Scientist: What surface does this binder cover on its target, an actinomycete polyketide cyclase/dehydrase/lipid transport protein?

Colleague: A helical stretch rich in aromatic side chains, plus neighbouring strands and loops bearing arginines. All structures and binding effects here are computed, with none measured in a laboratory.

Scientist: The target sequence is MITVSRTLQVAPSPSVVFAYLEDFTRTQEWDPGTVTTTRSDPPGTALGVGAHFHNVSTYRGRETQLDYVCTVHEQDRHLVFEGRNRTVHAADDLTLAPSATGGTVVTYRARFAFQRWVRYVEPFLRRGFEPIADETVARLTEVLDRLP

The starting binder is NKKSEKTIEFVRKELKKFAKDALKNGGKEAKKLIRELKKLLKDDDYASAAEILEAVPGFNDLMDKLDPIIDEYVSPSEYKKIAKALKEVFEEV

Folding the sequences together gives this model.
């Protein structure tokens, strides 16, 4: 299992940050690998636990798809989205706390559990995850700091 | 330990047999995929190599047979040795 963790500080309040992040379709704006993320449940389905999304991402020119579900929705404090396909089970864990200087401290934790025989090549997959996490944090910080 | 080493060698032999058979008796598409796989492994592009392997006819069936044997005798800390066997086999053929 590959795990990456980053902490960032942004200017908007936890409620503003949470309202943005709870809509997982916004990953198109802050996740460097994402091409699209769309709702995959019936129209009008509320955000929150049980909300479903279809993610299309690229890596080195190859397309991948994951089906995500929100599994934790704690207002202004905690969001978890769990994604799955035949190759990988992913979890994006976002915790929010008020900053001592105003704004919000966000802790982003991503976990990847590779499935079946793909587990055996996991040691060779780790190499690229830290730079991707750094790029993700930089972009997420920029996007969140622009929120009104 | 000696059980895990014997298991890894068994897996290497099965992977080699598969790769040789696919190159010798496989269809045009299988041979093309294996050629692409060799290039990707030379470049250490394991993410792309894994995707190509998913498409190689018979590979998933082979690994479905090997996975329970690996799970029995090889710990997760040794999975790197299985991955190295995979890389070495496809580079050799």
């Amino acid at each position: 299992m590959i795990t990456v963790s980053r902490t960032l500080q942004v200017a908007p309040s936890p409620s503003v940050v949470f309202a943005y992040l709870e809509d997982f379709t916004r990953t198109q704006e802050w996740d460097p690998g994402t091409v699209t993320t769309t709702r995959s449940d019936p129209p009008g389905t509320a955000l929150g636990v049980g909300a479903h999304f279809h993610n299309v991402s690229t890596y080195r020119g190859r397309e991948t798809q994951l089906d995500y579900v929100c599994t934790v929705h704690e207002q202004d404090r905690h969001l978890v989205f769990e994604g799955r396909n035949r190759t990988v089970h992913a979890a994006d864990d976002l915790t929010l706390a008020p900053s001592a200087t105003g704004g919000t401290v966000v802790t982003y934790r991503a976990r990847f559990a590779f499935q079946r025989w793909v587990r055996y090549v996991e040691p060779f997959l780790r190499r690229g995850f830290e730079p991707i996490a750094d790029e993700t944090v930089a972009r997420l910080t920029e996007v969140l700091d622009r929120l009104p | 330990n000696k059980k895990s080493e014997k298991t890894i060698e068994f897996v290497r032999k099965e992977l080699k047999k598969f790769a040789k058979d696919a190159l010798k008796n496989g269809g045009k598409e299988a041979k093309k995929l294996i050629r692409e796989l060799k290039k990707l492994l030379k470049d250490d592009d394991y993410a792309s190599a894994a995707e190509i392997l998913e498409a190689v006819p018979g590979f998933n069936d082979l690994m479905d047979k090997l996975d329970p044997i690996i799970d029995e005798y090889v710990s997760p800390s040794e999975y790197k040795k299985i991955a190295k066997a995979l890389k070495e086999v496809f580079e050799e053929v």

The first step is I70->A, in binder helix 4. Does it compromise binding?

Colleague: Yes, predicted binding weakens. Isoleucine rests against target Y120, which alanine hardly reaches, and binder D67 also stops leaning on that ring. The tyrosine seems to need a bulkier neighbour.

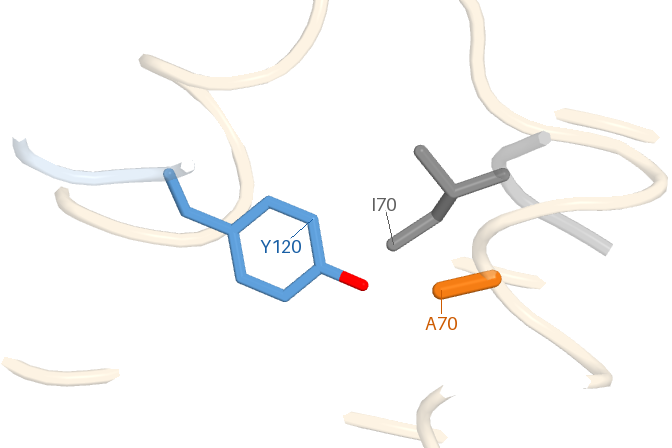
I70->A beside target Y120, with the old side chain gray, the new one orange and target residues blue. Each close-up shows one of several predicted models, with close polar atoms joined by dashes; the discussion ignores those that don't recur across predictions.

Scientist: Does F59->L/K80->L/I82->Y disrupt association with the target?

Colleague: Yes, severely, in the prediction. Binder F59, in helix 4, lay against target W117, while K80 and I82, in helix 5, covered target P123, F124 and Y120. The variant cannot be placed reliably, so no single substitution can be blamed.

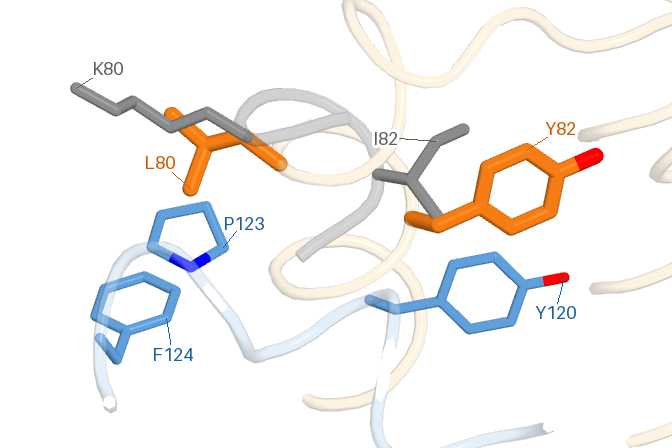
K80->L and I82->Y with target Y120, P123 and F124.

Scientist: For E51->L, in helix 3, which way does binding move?

Colleague: Upward: predicted binding improves, making this the running best. Leucine keeps glutamate's contact with target R62, and binder A47 gains one with target R60. Arginine has a hydrocarbon stem, which may explain why a nonpolar partner suits it.

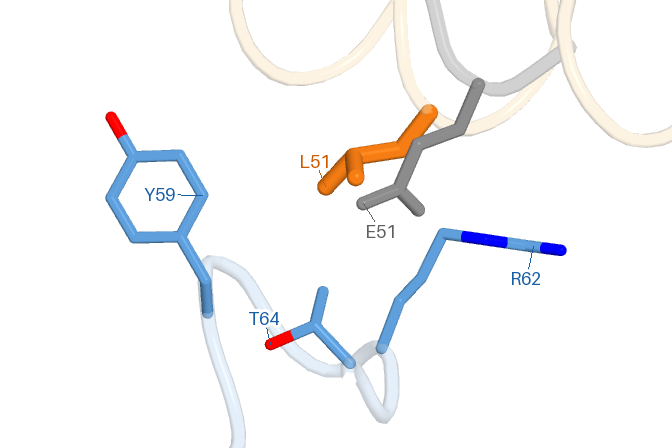
E51->L with target Y59, R62 and T64.

Scientist: Does E54->Q, also in helix 3, compromise binding relative to the running best?

Colleague: No, it is predicted to match it, and isn't kept. Glutamine retains the hydrogen bond to target T87 and the contact with target W117. It loses the salt bridge to target R116, but binder D64 forms one instead, perhaps compensating.

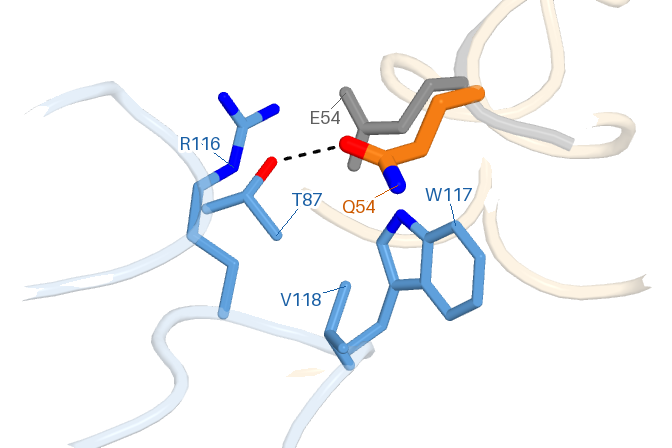
E54->Q with target T87, R116, W117 and V118.

Scientist: Does D61->E, in helix 4, disrupt association?

Colleague: No, modelled association is essentially unaffected. Neither acid engages the target consistently, and D61 stays.

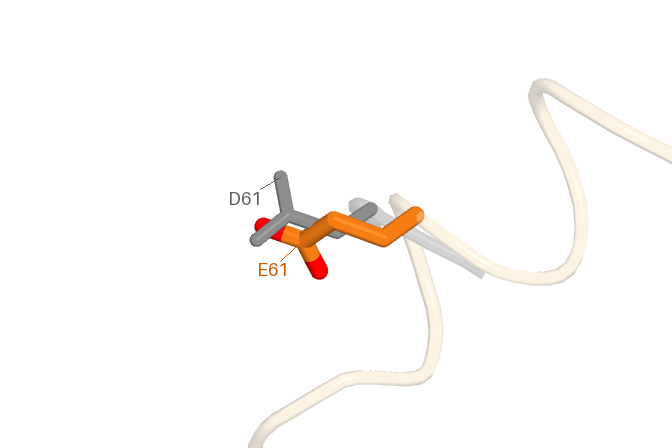
D61->E, with no target residue close enough to draw.

Scientist: Which direction does V93->I take binding?

Colleague: Neither, by the prediction. This is the binder's terminal residue, with no lasting target contact in either form. Valine remains.

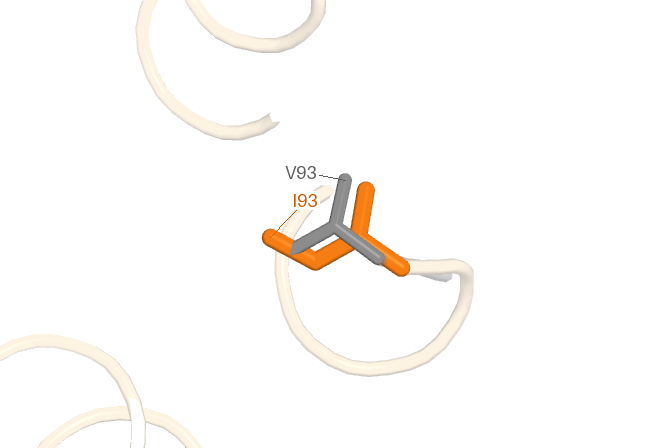
V93->I, with no target residue near enough to show.

Scientist: Does A47->K/D67->N/Y79->F compromise binding?

Colleague: Yes, predicted binding suffers. In helix 3, lysine keeps alanine's contact with target Y59 but loses target R60, possibly through charge repulsion. N67 preserves the hydrogen bond to target Y120. In helix 5, F79 still meets Y120 but, lacking the hydroxyl, leaves target R119. Their separate costs are unresolved.

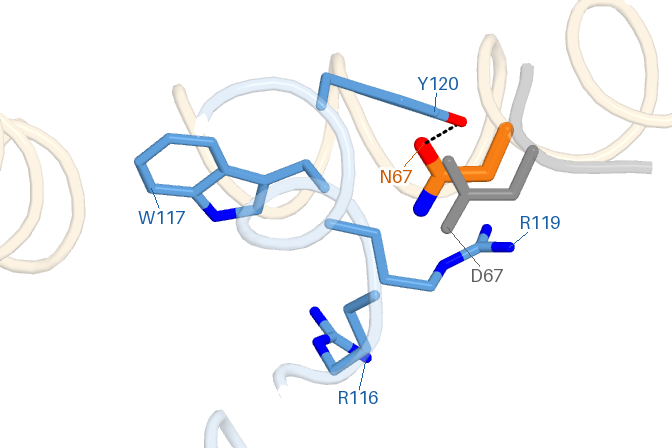
D67->N with target R116, W117, R119 and Y120.

Scientist: Does K13->D/L51->E/Y79->K disrupt association?

Colleague: Yes, modelled association weakens. Binder position 13, in helix 1, stays off the interface. E51 only grazes target R62, where leucine sat against it, and K79 keeps target Y120 but loses R119. Reversing the earlier gain at 51 probably contributes.

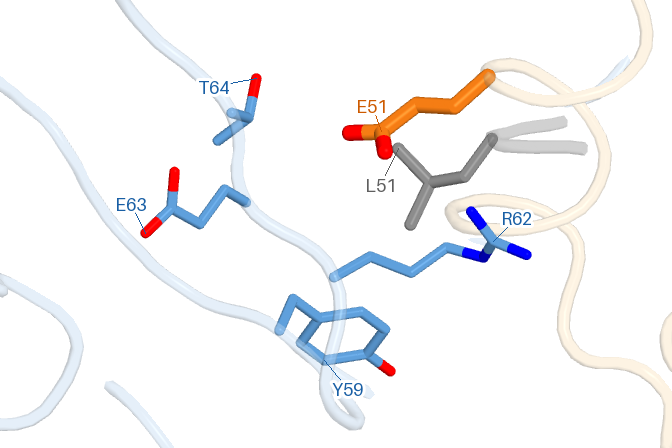
L51->E with target Y59, R62, E63 and T64.

Scientist: And the direction for L51->K alone?

Colleague: Downward: predicted binding deteriorates. Lysine gives up target R62 and just brushes T64, while binder A47 loses target R60. Leucine has outperformed both an acid and a base, suggesting this spot prefers a nonpolar side chain.

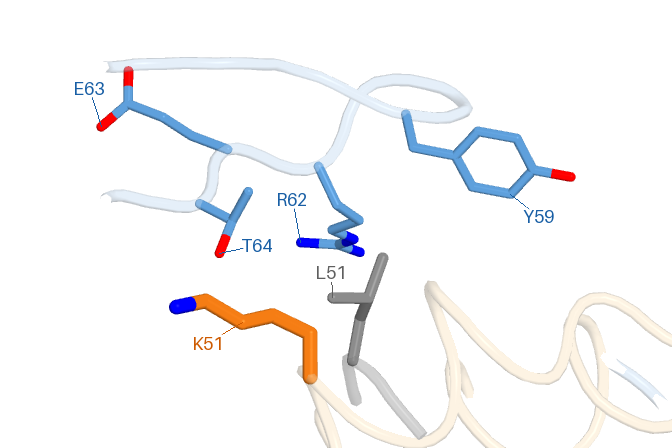
L51->K with target Y59, R62, E63 and T64.

Scientist: Does Y46->W/A55->R/K65->N compromise binding?

Colleague: No, it's a predicted improvement and becomes the running best. In helix 3, tryptophan covers target V121 and F124 as tyrosine did, with a broader ring. Binder positions 55 and 65 have no stable target contact before or after. Elsewhere, binder E54 gains a hydrogen bond to target W117, though binder A50 loses touch with it. The larger ring may help, but the credit belongs to the set.

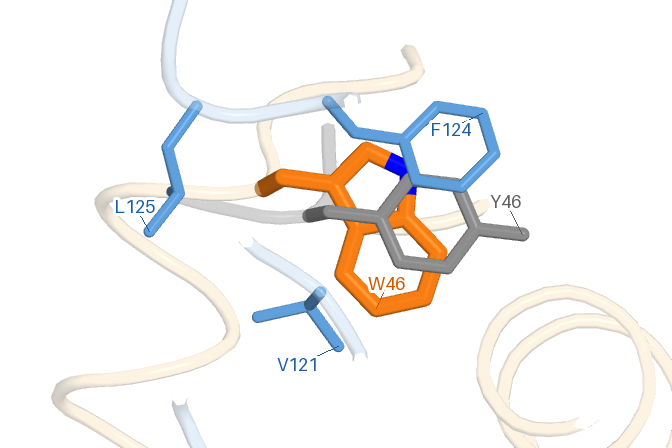
Y46->W with target V121, F124 and L125.

Scientist: Does L51->E/N60->K/V74->A disrupt association?

Colleague: Yes, the predicted loss is large. Binder position 51 lets go of target R62 and T64. In helix 4, N60 hydrogen-bonded to target R116 and W117, whereas lysine brings a positive charge near target R86. Loop position 74 stays clear of the target. Lost packing and repulsion plausibly add up.

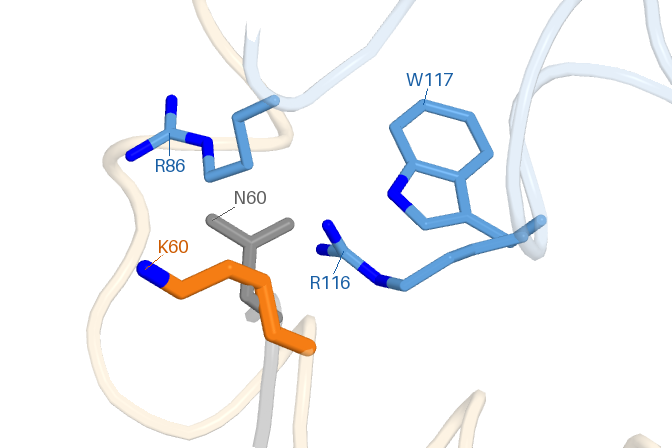
N60->K with target R86, R116 and W117.

Scientist: Which way does binding go with W46->V/S48->E/A83->L?

Colleague: Sharply downward, in the prediction. Binder V46 and, in helix 5, L83 still touch target V121 and F124, but shrinking one side chain and enlarging the other may spoil the fit. Binder position 48 switches from target R62 to R60, and binder E54 loses its polar links to target R116 and W117. No cause is isolated.

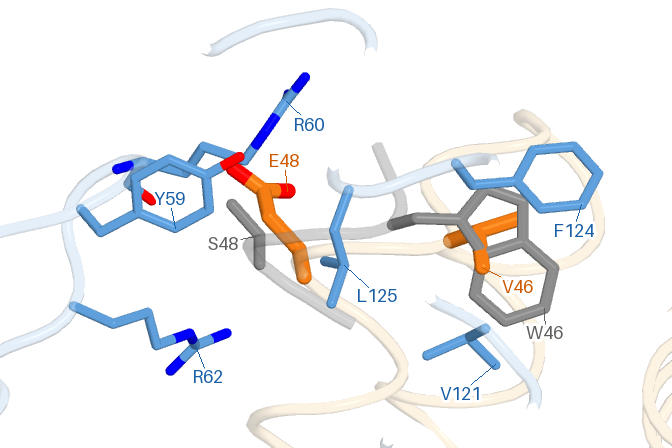
W46->V and S48->E with target Y59, R60, R62, V121, F124 and L125.

Scientist: Does D67->N by itself compromise binding?

Colleague: No, predicted binding holds level, and D67 stays. The amide lies against target Y120 and hydrogen-bonds to it as the acid does, so the charge looks dispensable. That points toward A47->K or Y79->F for the earlier loss, although the background now differs.

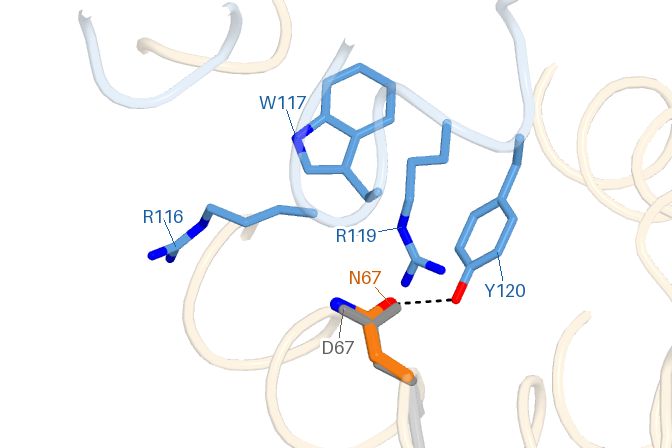
D67->N with target R116, W117, R119 and Y120.

Scientist: Does L40->A, in helix 2, disrupt association?

Colleague: No, modelled association is promoted, and this becomes the running best. Alanine gives up leucine's contact with target R62, yet binder L51 reaches target Y59 and binder R55 hydrogen-bonds to the backbone of target E63. Binder E54 trades its polar links to target R116 and W117 for one to T87. Removing bulk may let helix 3 settle differently against the strands.

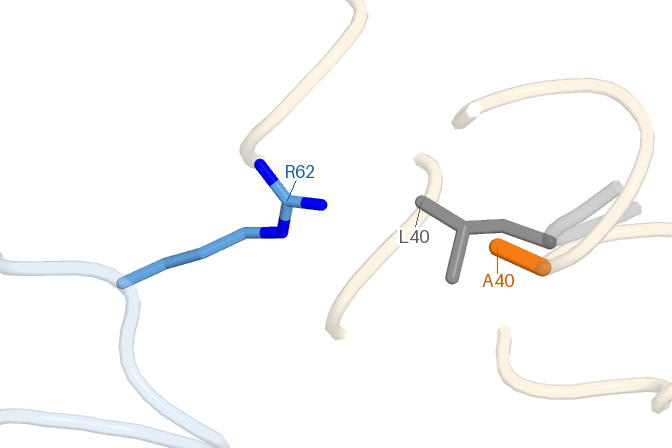
L40->A with target R62.

Scientist: On this background, which direction does E54->Q take binding?

Colleague: No real change is predicted, so glutamate stays. Both side chains hydrogen-bond to target T87 and nestle against it and W117, which apparently requires no charge.

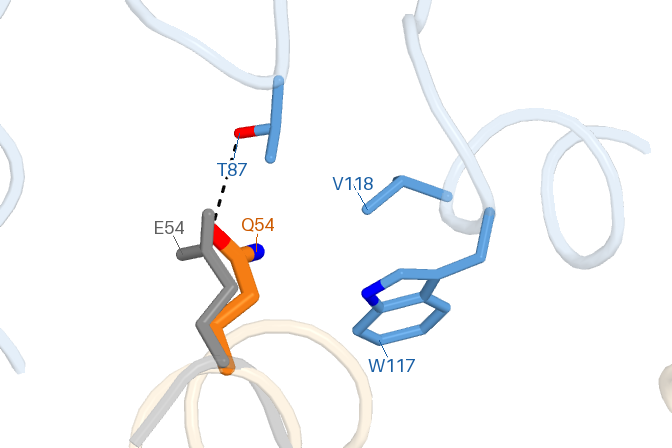
E54->Q with target T87, W117 and V118.

Scientist: Does K80->R compromise binding?

Colleague: No, it's a predicted match and isn't adopted. Either long, basic side chain can lie along target F124.

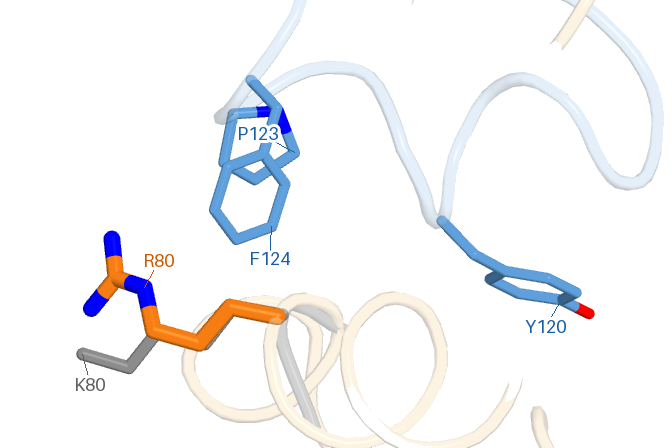
K80->R with target Y120, P123 and F124.

Scientist: Does L33->M/D43->E/E54->Q disrupt association?

Colleague: No, modelled association is about the same, and the running best stands. Binder positions 33 and 43, in helix 2, remain off the interface. Q54 still touches target T87 and W117 but lacks the hydrogen bond, while binder D67 gains a salt bridge to target R119.

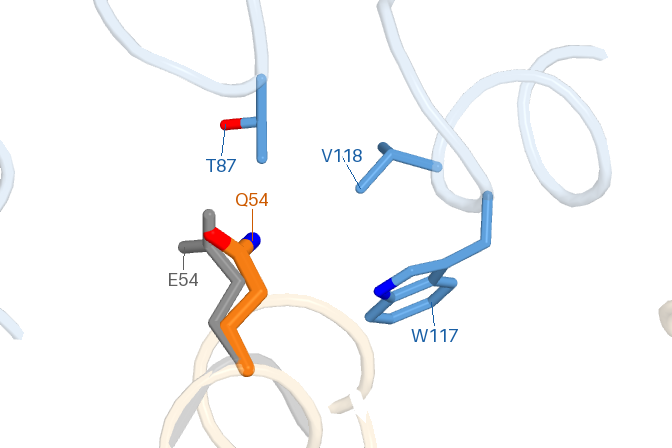
E54->Q with target T87, W117 and V118.

Scientist: For D45->F/E54->W/D67->Y, which way does binding move?

Colleague: Steeply downward, by the prediction. In the loop before helix 3, F45 touches target R60 and R62 but forfeits aspartate's salt bridge to R60 and hydrogen bond to target Y59. W54 spreads across target R86, T87 and R116 through V118, and Y67 still meets target Y120, but both lose their hydrogen bonds. Binder L51 also leaves target Y59 and R62. Added aromatic bulk seems a poor exchange for these interactions.

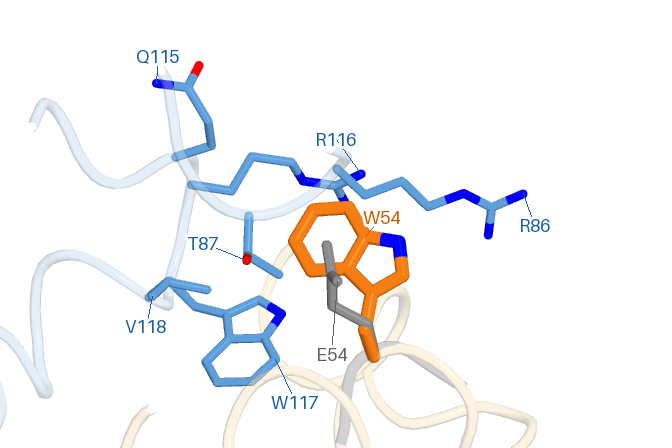
E54->W, with the old binder laid onto the new pose, beside target R86, T87, Q115, R116, W117 and V118.

Scientist: Which design is best overall?

Colleague: The one carrying E51->L, Y46->W/A55->R/K65->N and L40->A, predicted to bind far better than the start. Its sequence is NKKSEKTIEFVRKELKKFAKDALKNGGKEAKKLIRELKKALKDDDWASAALILERVPGFNDLMDNLDPIIDEYVSPSEYKKIAKALKEVFEEV

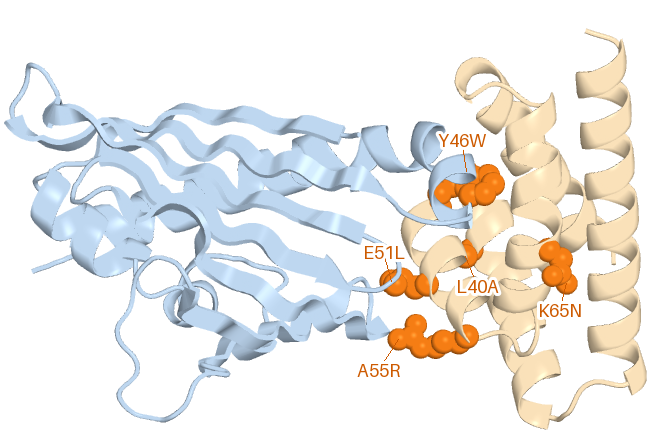
The whole final complex, with the target pale blue, the binder pale orange and side chains that differ from the start as orange spheres.

Scientist: So what does this target want from a binder?

Colleague: The predictions favor nonpolar cover for its aromatic helix: binder L53, F59 and M63 against target W117, binder I70, Y79 and I82 against target Y120, and binder W46 and A83 against target V121 and F124. By the strands, they favor leucine at binder position 51 and a small residue at 40.

Polar partners border that core. Binder E36, D45, D64 and D71 pair with target R62, R60, R116 and R119 respectively, and binder N60 and R55 supply hydrogen bonds. Binder positions 54 and 67 accept an acid or its amide, and 80 accepts lysine or arginine.

The predictions argue against either charge at 51 and against trimming I70 to alanine. Less certainly, since these came in combinations, they discourage lysine near the target's arginines, a small residue at 46 with a large one at 83, and aromatics replacing the hydrogen-bonding residues at 45, 54 and 67.